# A nanobody against the toxin ParE1/3/4: swaps and their computed effects

Target, the bacterial toxin ParE1/3/4: MKYKISTQAQNDLTRIYLYGVKKFGYKQAQLYSKKLIECINSISNNPTAYVAVDHVKPNYRRCSCGSDSIYYKVSHIVEIMAVLGSQDIENAL

Starting binder, a nanobody, numbered sequentially along the chain: QVQLQESGGGLVQAGGSLRLSCAASGSIFSIAATGWYRQAPGKEREFVATINSDGRTDYADSVKGRFTISRDNAKNTVYLQMNSLKPEDTAVYYCAVGLFTDRPRPEAVLYWGQGTQVTVSS

Folding the sequences together gives this model.
Amino acid sequence: MKYKISTQAQNDLTRIYLYGVKKFGYKQAQLYSKKLIECINSISNNPTAYVAVDHVKPNYRRCSCGSDSIYYKVSHIVEIMAVLGSQDIENAL
Amino acid sequence: QVQLQESGGGLVQAGGSLRLSCAASGSIFSIAATGWYRQAPGKEREFVATINSDGRTDYADSVKGRFTISRDNAKNTVYLQMNSLKPEDTAVYYCAVGLFTDRPRPEAVLYWGQGTQVTVSS
């Protein structure tokens, strides 16, 4: 299935990468970012495999990936809406 | 895993044109910035062009107006159209993917292609 990424989710991925570089160095940040990308590919391959989170936002689903959750919607395409840690979820919602 | 494969390099006369392609496994170009870098013998790898997931582009000053980066999401392919080629454009050209919007430093690249040689004769 095709997918696209929202501006917010792109910013989230960049923020997570830059934080990882600062705290753990390039190698660890690259490994974690690749894990996030693999999770996104998993979502596109089977968009209904992950939990629906309508109580968070209507028509959203969530894929847990490492220390973050990937929030997305499914219509004729998969749309990646946000990538948030547990603390970020509370503040963003 | 994401794999990148460049093609379209070759030998061309100065003033000529070439079109490079970078094909990816999966839909990586929808979520990451893609760029072209090049490396001439004895030089460091240098930035050529980028296209972000939202379609915004940037170019090195040395190639502006001559090179155009574009994307075909249906084919999971990014292109570099190179016109008005000069001998100074001779290099191995690498496709690069990373999680940033501006000119990615080589250290910030997540995935590199194997490279394709471009040679511009005078």

Every contact and every ranking below is a structure prediction model's opinion of the interface; none was measured in a laboratory.

Design 1 put valine in place of Leu110, with the starting binder as the incumbent. It scored below the incumbent, which stayed. Leu110 sits in the binder's third loop, CDR3, where its side chain rested against the target's helix residues Gln30 and Ser33 and its backbone hydrogen-bonded to Lys34. The model could not place the valine version with confidence, so its new contacts are unknown. Valine is also greasy but shorter, so it may have filled this spot less well.

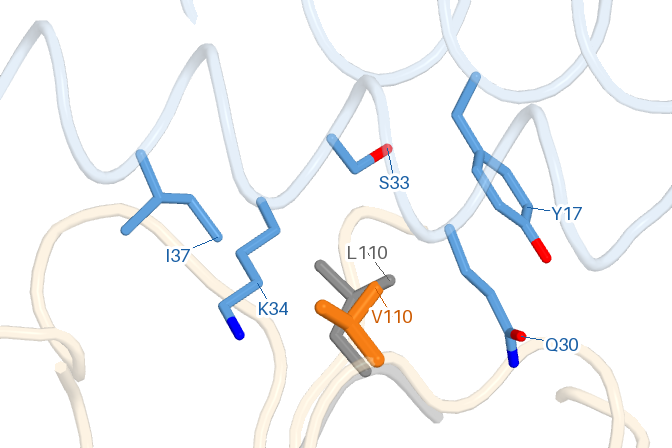
Valine in place of binder Leu110, near target residues Gln30, Ser33 and Lys34, with the old side chain gray, the new one orange and the target blue. These views use one predicted model apiece and draw its polar contacts as dashes; only those that persist from model to model count as bonds in the text.

Design 2 made three CDR3 swaps together: glutamate in place of Leu99, glutamate in place of Leu110 and aspartate in place of Tyr111. It scored far below the incumbent, which was kept. Leu99 had lain against target Leu13, with a backbone hydrogen bond to Thr14; Leu110 had covered Gln30 and Ser33; Tyr111 had lain along Lys34. No reliable arrangement emerged for the triple variant. Charge in place of greasy side chains probably suited this surface poorly, though the three swaps cannot be separated.

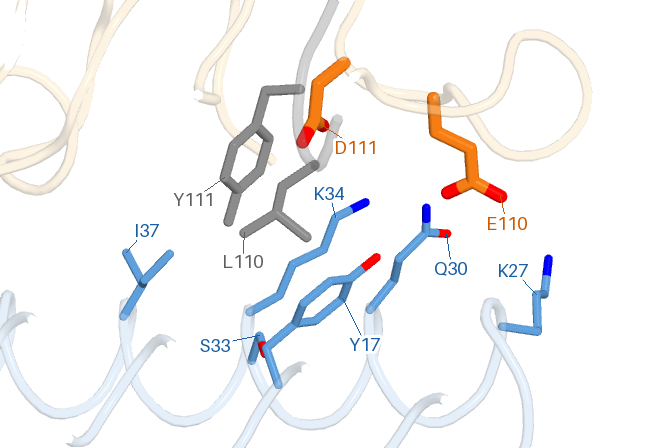
Glutamate in place of Leu110 and aspartate in place of Tyr111, laid onto the earlier design's pose, near target residues Ser33, Lys34 and Ile37.

Design 3 put aspartate in place of Ala108. It scored above the incumbent and became the new one. Ala108, in CDR3, had made only slight contact with the target's Tyr17 and Gln30. Aspartate formed a hydrogen bond to Tyr17, a polar link that alanine's small, nonpolar side chain cannot make, and this probably helped. Elsewhere, binder Val2 gained a backbone hydrogen bond to target Glu38, while Ser30 lost its packing against Tyr3.

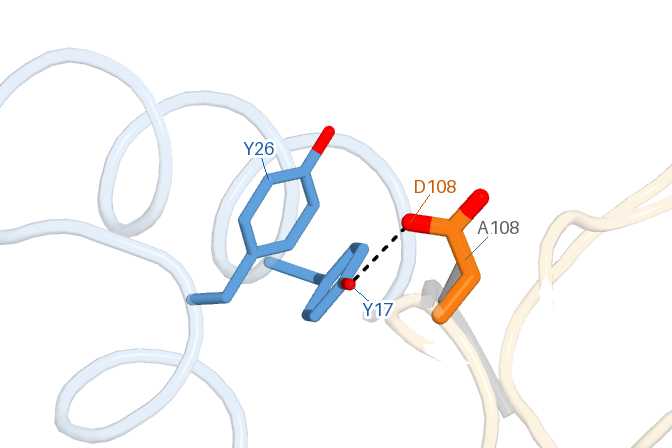
Aspartate in place of binder Ala108, near target residues Tyr17 and Tyr26.

Design 4 combined histidine in place of Ile28, glycine in place of Ser53 and glycine in place of Val109. It scored far below the incumbent, which remained. In the incumbent, Ile28 in CDR1 touched target Ile37, Ser53 in CDR2 hydrogen-bonded to Gln10, and Val109 in CDR3 gave Gln30 a backbone hydrogen bond. The model was unsure how the variant would sit. Glycine has no side chain with which to replace serine's bond to Gln10, which may be part of the loss, but the trio hides each swap's share.

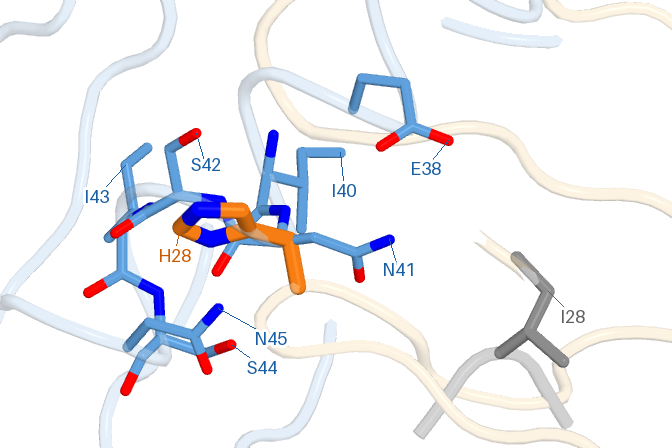
Histidine in place of binder Ile28, laid onto the earlier design's pose, near target residues Glu38, Ile40 and Asn41.

Design 5 put leucine in place of Tyr111. It scored far below the incumbent, which held its place. Tyr111, in CDR3, had rested on the target's Lys34 and Ile37. Leucine touched Ile5 instead, in a different overall pose, so the two sets of contacts are not a like-for-like comparison. Leucine is greasy but lacks tyrosine's aromatic ring and hydroxyl, and that loss may matter beside a lysine.

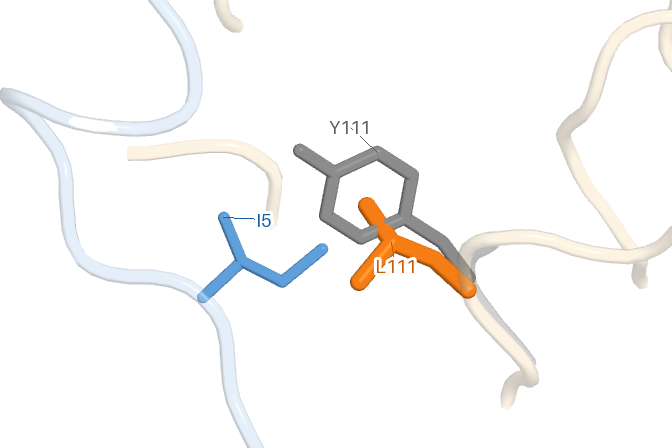
Leucine in place of binder Tyr111, with the old binder laid onto the new pose, near target residue Ile5.

Design 6 brought together proline in place of Ser27, glycine in place of Ser30 and glutamine in place of Leu99. It scored far below the incumbent, which was retained. Pro27, in CDR1, still touched target Tyr3 and added a backbone hydrogen bond to it, while position 30 had made only faint contacts before and made fewer after. In CDR3, Leu99 had sat against Leu13; Gln99 leaned on Tyr17 instead. Val2 also lost its bond to Glu38. Trading a greasy side chain for a polar one beside Leu13 is a plausible cause, but not an isolated one.

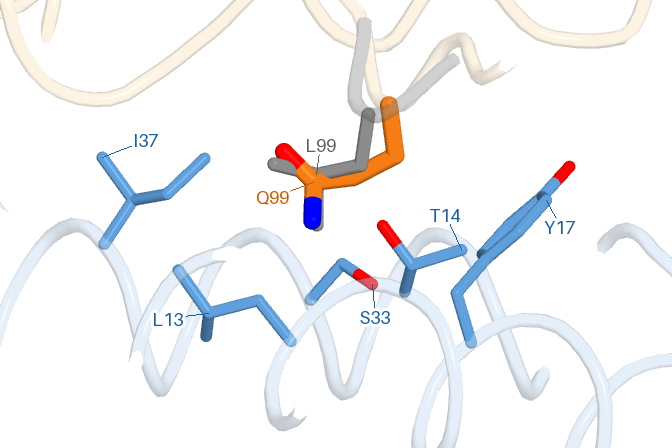
Glutamine in place of binder Leu99, near target residues Leu13, Thr14 and Tyr17.

Design 7 put proline in place of Phe100. It scored level with the incumbent, which was not replaced. Phe100, in CDR3, had no steady contact with the target, whereas proline touched Gln10, and the neighboring Asp108 now packed against Tyr17 too. The modest new contacts brought no clear predicted gain; since the phenylalanine had not been holding the target, little was lost by removing it.

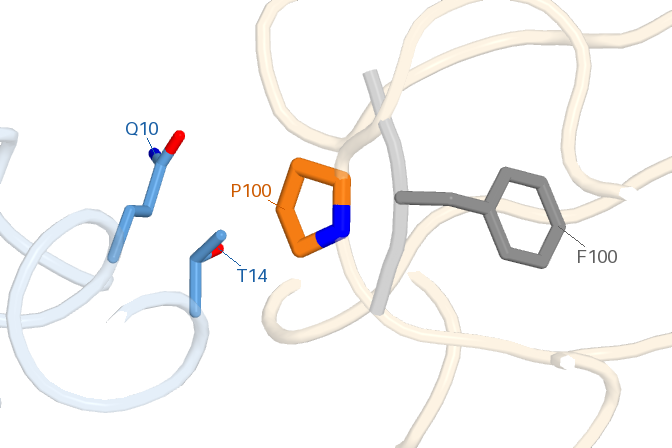
Proline in place of binder Phe100, near target residues Gln10 and Thr14.

Design 8 returned to that proline in place of Phe100 and added arginine in place of Ser53 and glycine in place of Asp102. It scored above the incumbent and took over. Ser53, in CDR2, had hydrogen-bonded to target Gln10. The longer arginine side chain bonded to the backbone of Ile5 and Ser6 and also lay against Ile5 and Gln10. Pro100 again met Gln10, while position 102 had no steady contact before or after. Binder Thr101 now touched Tyr17 and Leu18, and Ile31 reached Ile37. Because the proline alone had made no difference, the gain probably came from the other two swaps or from the combination; arginine's reach is the likelier reason, but glycine's share is untested.

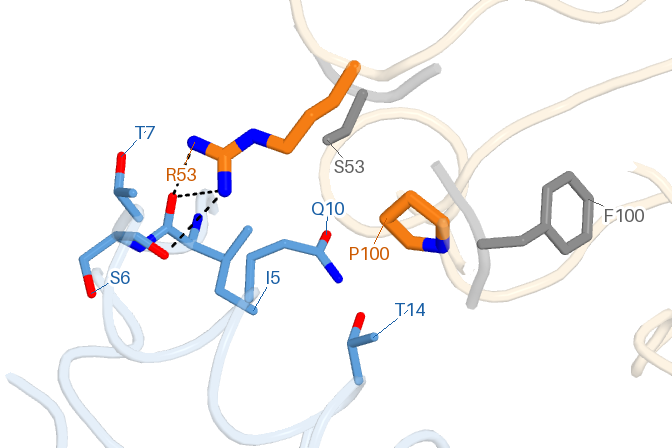
Arginine in place of Ser53 and proline in place of Phe100, near target residues Ile5, Ser6 and Gln10.

Design 9 made three CDR3 swaps: histidine in place of Pro100, methionine in place of Asp108 and valine in place of Tyr111. It scored far below the incumbent, which stood. Pro100 had touched Gln10, Asp108 had bonded to and packed on Tyr17, and Tyr111 had covered Lys34. The variant had no trustworthy placement. Methionine cannot replace aspartate's charge and valine has no aromatic ring, so either loss could have contributed.

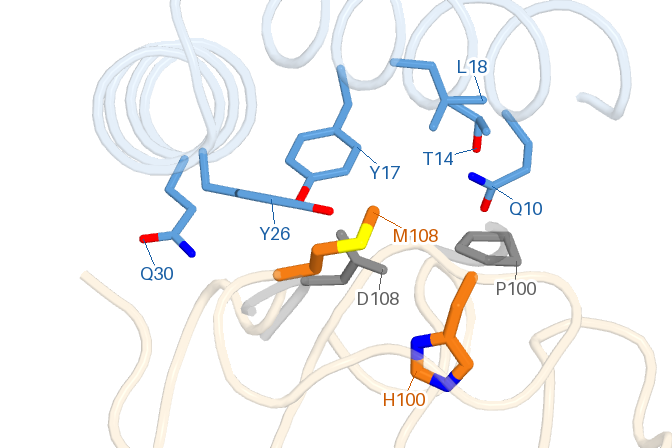
Methionine in place of Asp108 and histidine in place of Pro100, laid onto the earlier design's pose, near target residues Gln10 and Tyr17.

Design 10 put asparagine in place of Asp58. It scored level with the incumbent, and nothing was carried forward. This CDR2 position had no steady contact with the target in either version. Removing the negative charge there apparently mattered little, as might be expected away from the contact surface.

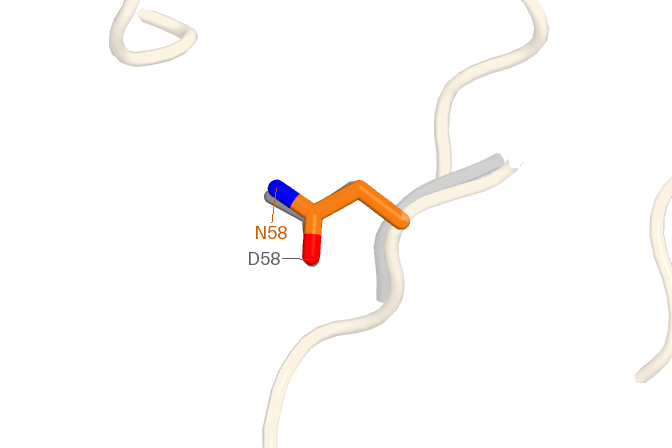
Asparagine in place of binder Asp58, with no target residue close enough to be drawn.

Design 11 put leucine in place of Arg103. It scored below the incumbent, which continued. Position 103, in CDR3, made no steady contact with either side chain, but nearby Thr101 lost its packing against target Tyr17. The swap removed a positive charge and may have disturbed the loop indirectly; the contacts do not settle the matter.

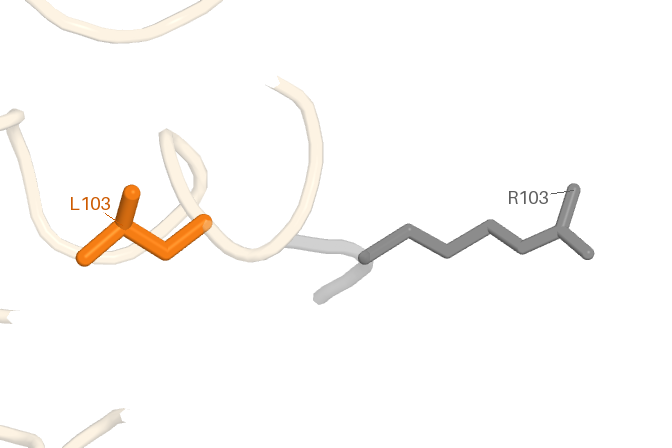
Leucine in place of binder Arg103, with the old binder laid onto the new pose and no target residue close enough to be drawn.

Design 12 joined asparagine in place of Ser27, serine in place of Ile31 and isoleucine in place of Leu110. It scored far below the incumbent, which was left unchanged. In CDR1, Ser27 had touched Tyr3, and Ile31 had nestled among Tyr3, Ile5 and Ile37. In CDR3, Leu110 had covered Gln30, Ser33 and Lys34 while its backbone bonded to Lys34. The model offered no dependable pose. Small, polar serine is a poor substitute for isoleucine in greasy surroundings, a likely but unisolated contributor.

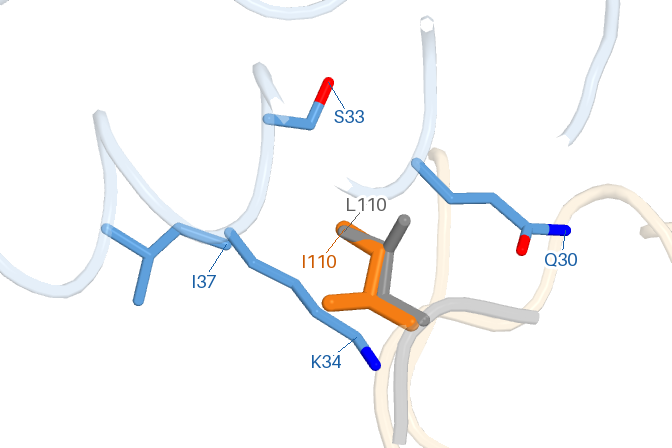
Isoleucine in place of binder Leu110, laid onto the earlier design's pose, near target residues Gln30, Ser33 and Lys34.

Design 13 put phenylalanine in place of Leu99. It scored below the incumbent, which kept its position. Leu99 had rested on Leu13 and Tyr17; phenylalanine kept both and added Ser33 and Ile37. Two backbone hydrogen bonds also appeared, from Ser27 to Tyr3 and from Val109 to Gln30. Yet Pro100 came away from Gln10, and Thr101 from Tyr17. The bulkier ring may have displaced its neighbors, so more contact at one position did not mean a better predicted interface.

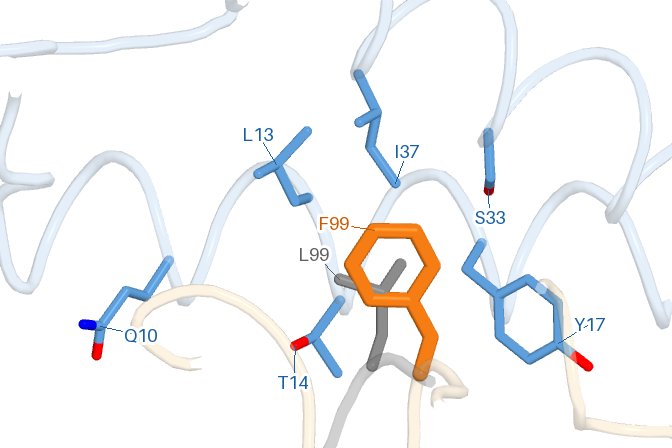
Phenylalanine in place of binder Leu99, near target residues Leu13, Tyr17, Ser33 and Ile37.

Design 14 put alanine in place of Asp108. It scored far below the incumbent, which was preserved. Aspartate's hydrogen bond to Tyr17 and its packing there gave way to slight contact with Thr14 and Tyr17. The pose shifted as well: Arg53 lost its bond to the backbone of Ile5, and Ser27 let go of Tyr3, while a few other contacts formed. Losing the polar link to Tyr17 is the simplest explanation, and it fits the earlier gain when aspartate first arrived.

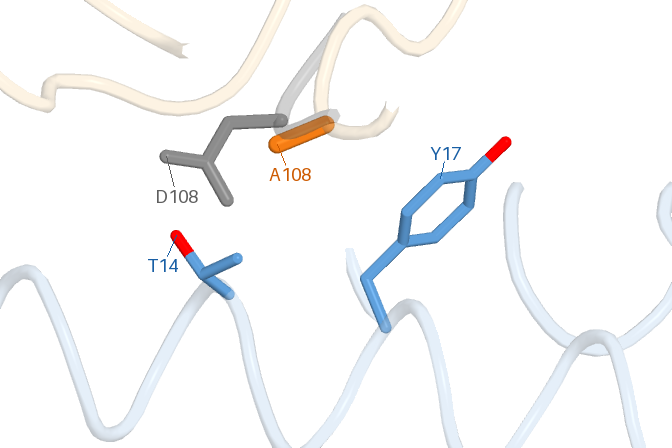
Alanine in place of binder Asp108, with the old binder laid onto the new pose, near target residues Thr14 and Tyr17.

Design 15 put histidine in place of Ala32. It scored far below the incumbent, which was unaffected. Ala32, in CDR1, had only grazed target Gln10, and the model could not settle on a pose with histidine. A much larger side chain may simply not fit at this close approach.

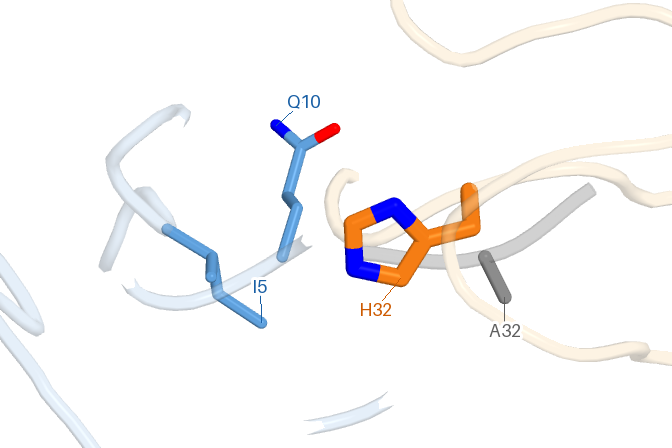
Histidine in place of binder Ala32, near target residues Ile5 and Gln10.

Design 16 put isoleucine in place of Pro106. It scored level with the incumbent, which therefore remained. This CDR3 residue had no steady contact with the target before or after, so the contacts give no reason to expect a change.

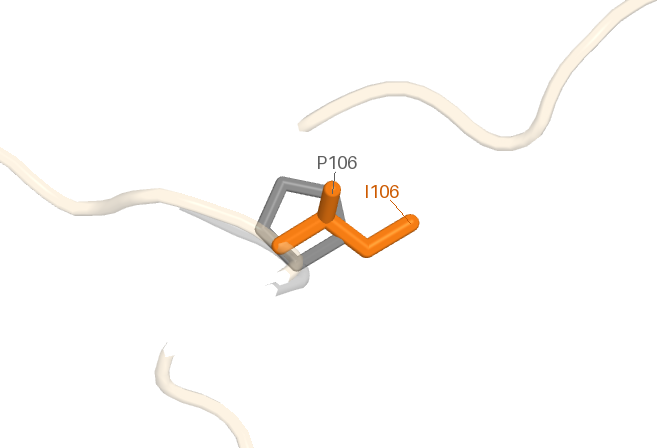
Isoleucine in place of binder Pro106, with no target residue close enough to be drawn.

The overall best was therefore Design 8, carrying Arg53, Pro100, Gly102 and Asp108. It scored far above the starting binder, with moderate confidence in its predicted interface.

Final binder: QVQLQESGGGLVQAGGSLRLSCAASGSIFSIAATGWYRQAPGKEREFVATINRDGRTDYADSVKGRFTISRDNAKNTVYLQMNSLKPEDTAVYYCAVGLPTGRPRPEDVLYWGQGTQVTVSS

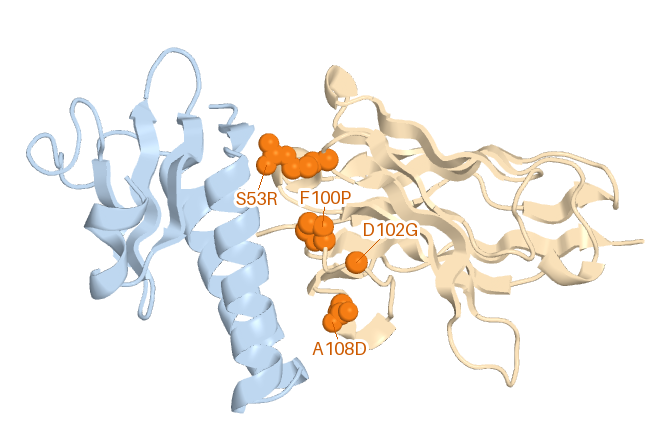
The whole final complex, with the target pale blue, the binder pale orange and the side chains that differ from the start shown as orange spheres.

What does this target want from a binder? The predictions favor a CDR3 that lies along its helices. Position 108 has the clearest lesson: aspartate, bonded to Tyr17, was favored over alanine in both directions. Position 111 favors tyrosine beside Lys34; leucine alone fared far worse, and aspartate and valine failed in company. At position 110, leucine beat valine directly, while isoleucine and glutamate appeared only in losing combinations. Position 99 favors leucine against Leu13 and Tyr17: phenylalanine was too much, and glutamate and glutamine fell within groups.

At the edge formed by Ile5, Ser6 and Gln10, a long, hydrogen-bonding arginine at position 53 looks promising, though it was never tested alone. In CDR1, position 32 seems to need something small, and greasy residues at 28 and 31 suit their neighbors, though their replacements were tried only in groups. Positions 58 and 106 tolerated the single swaps tried, but Arg103 shows that a residue without steady contact can still matter. The predictions advise against charge on the greasy CDR3 contacts, bulk where space is tight, and judging a swap by its own contacts alone.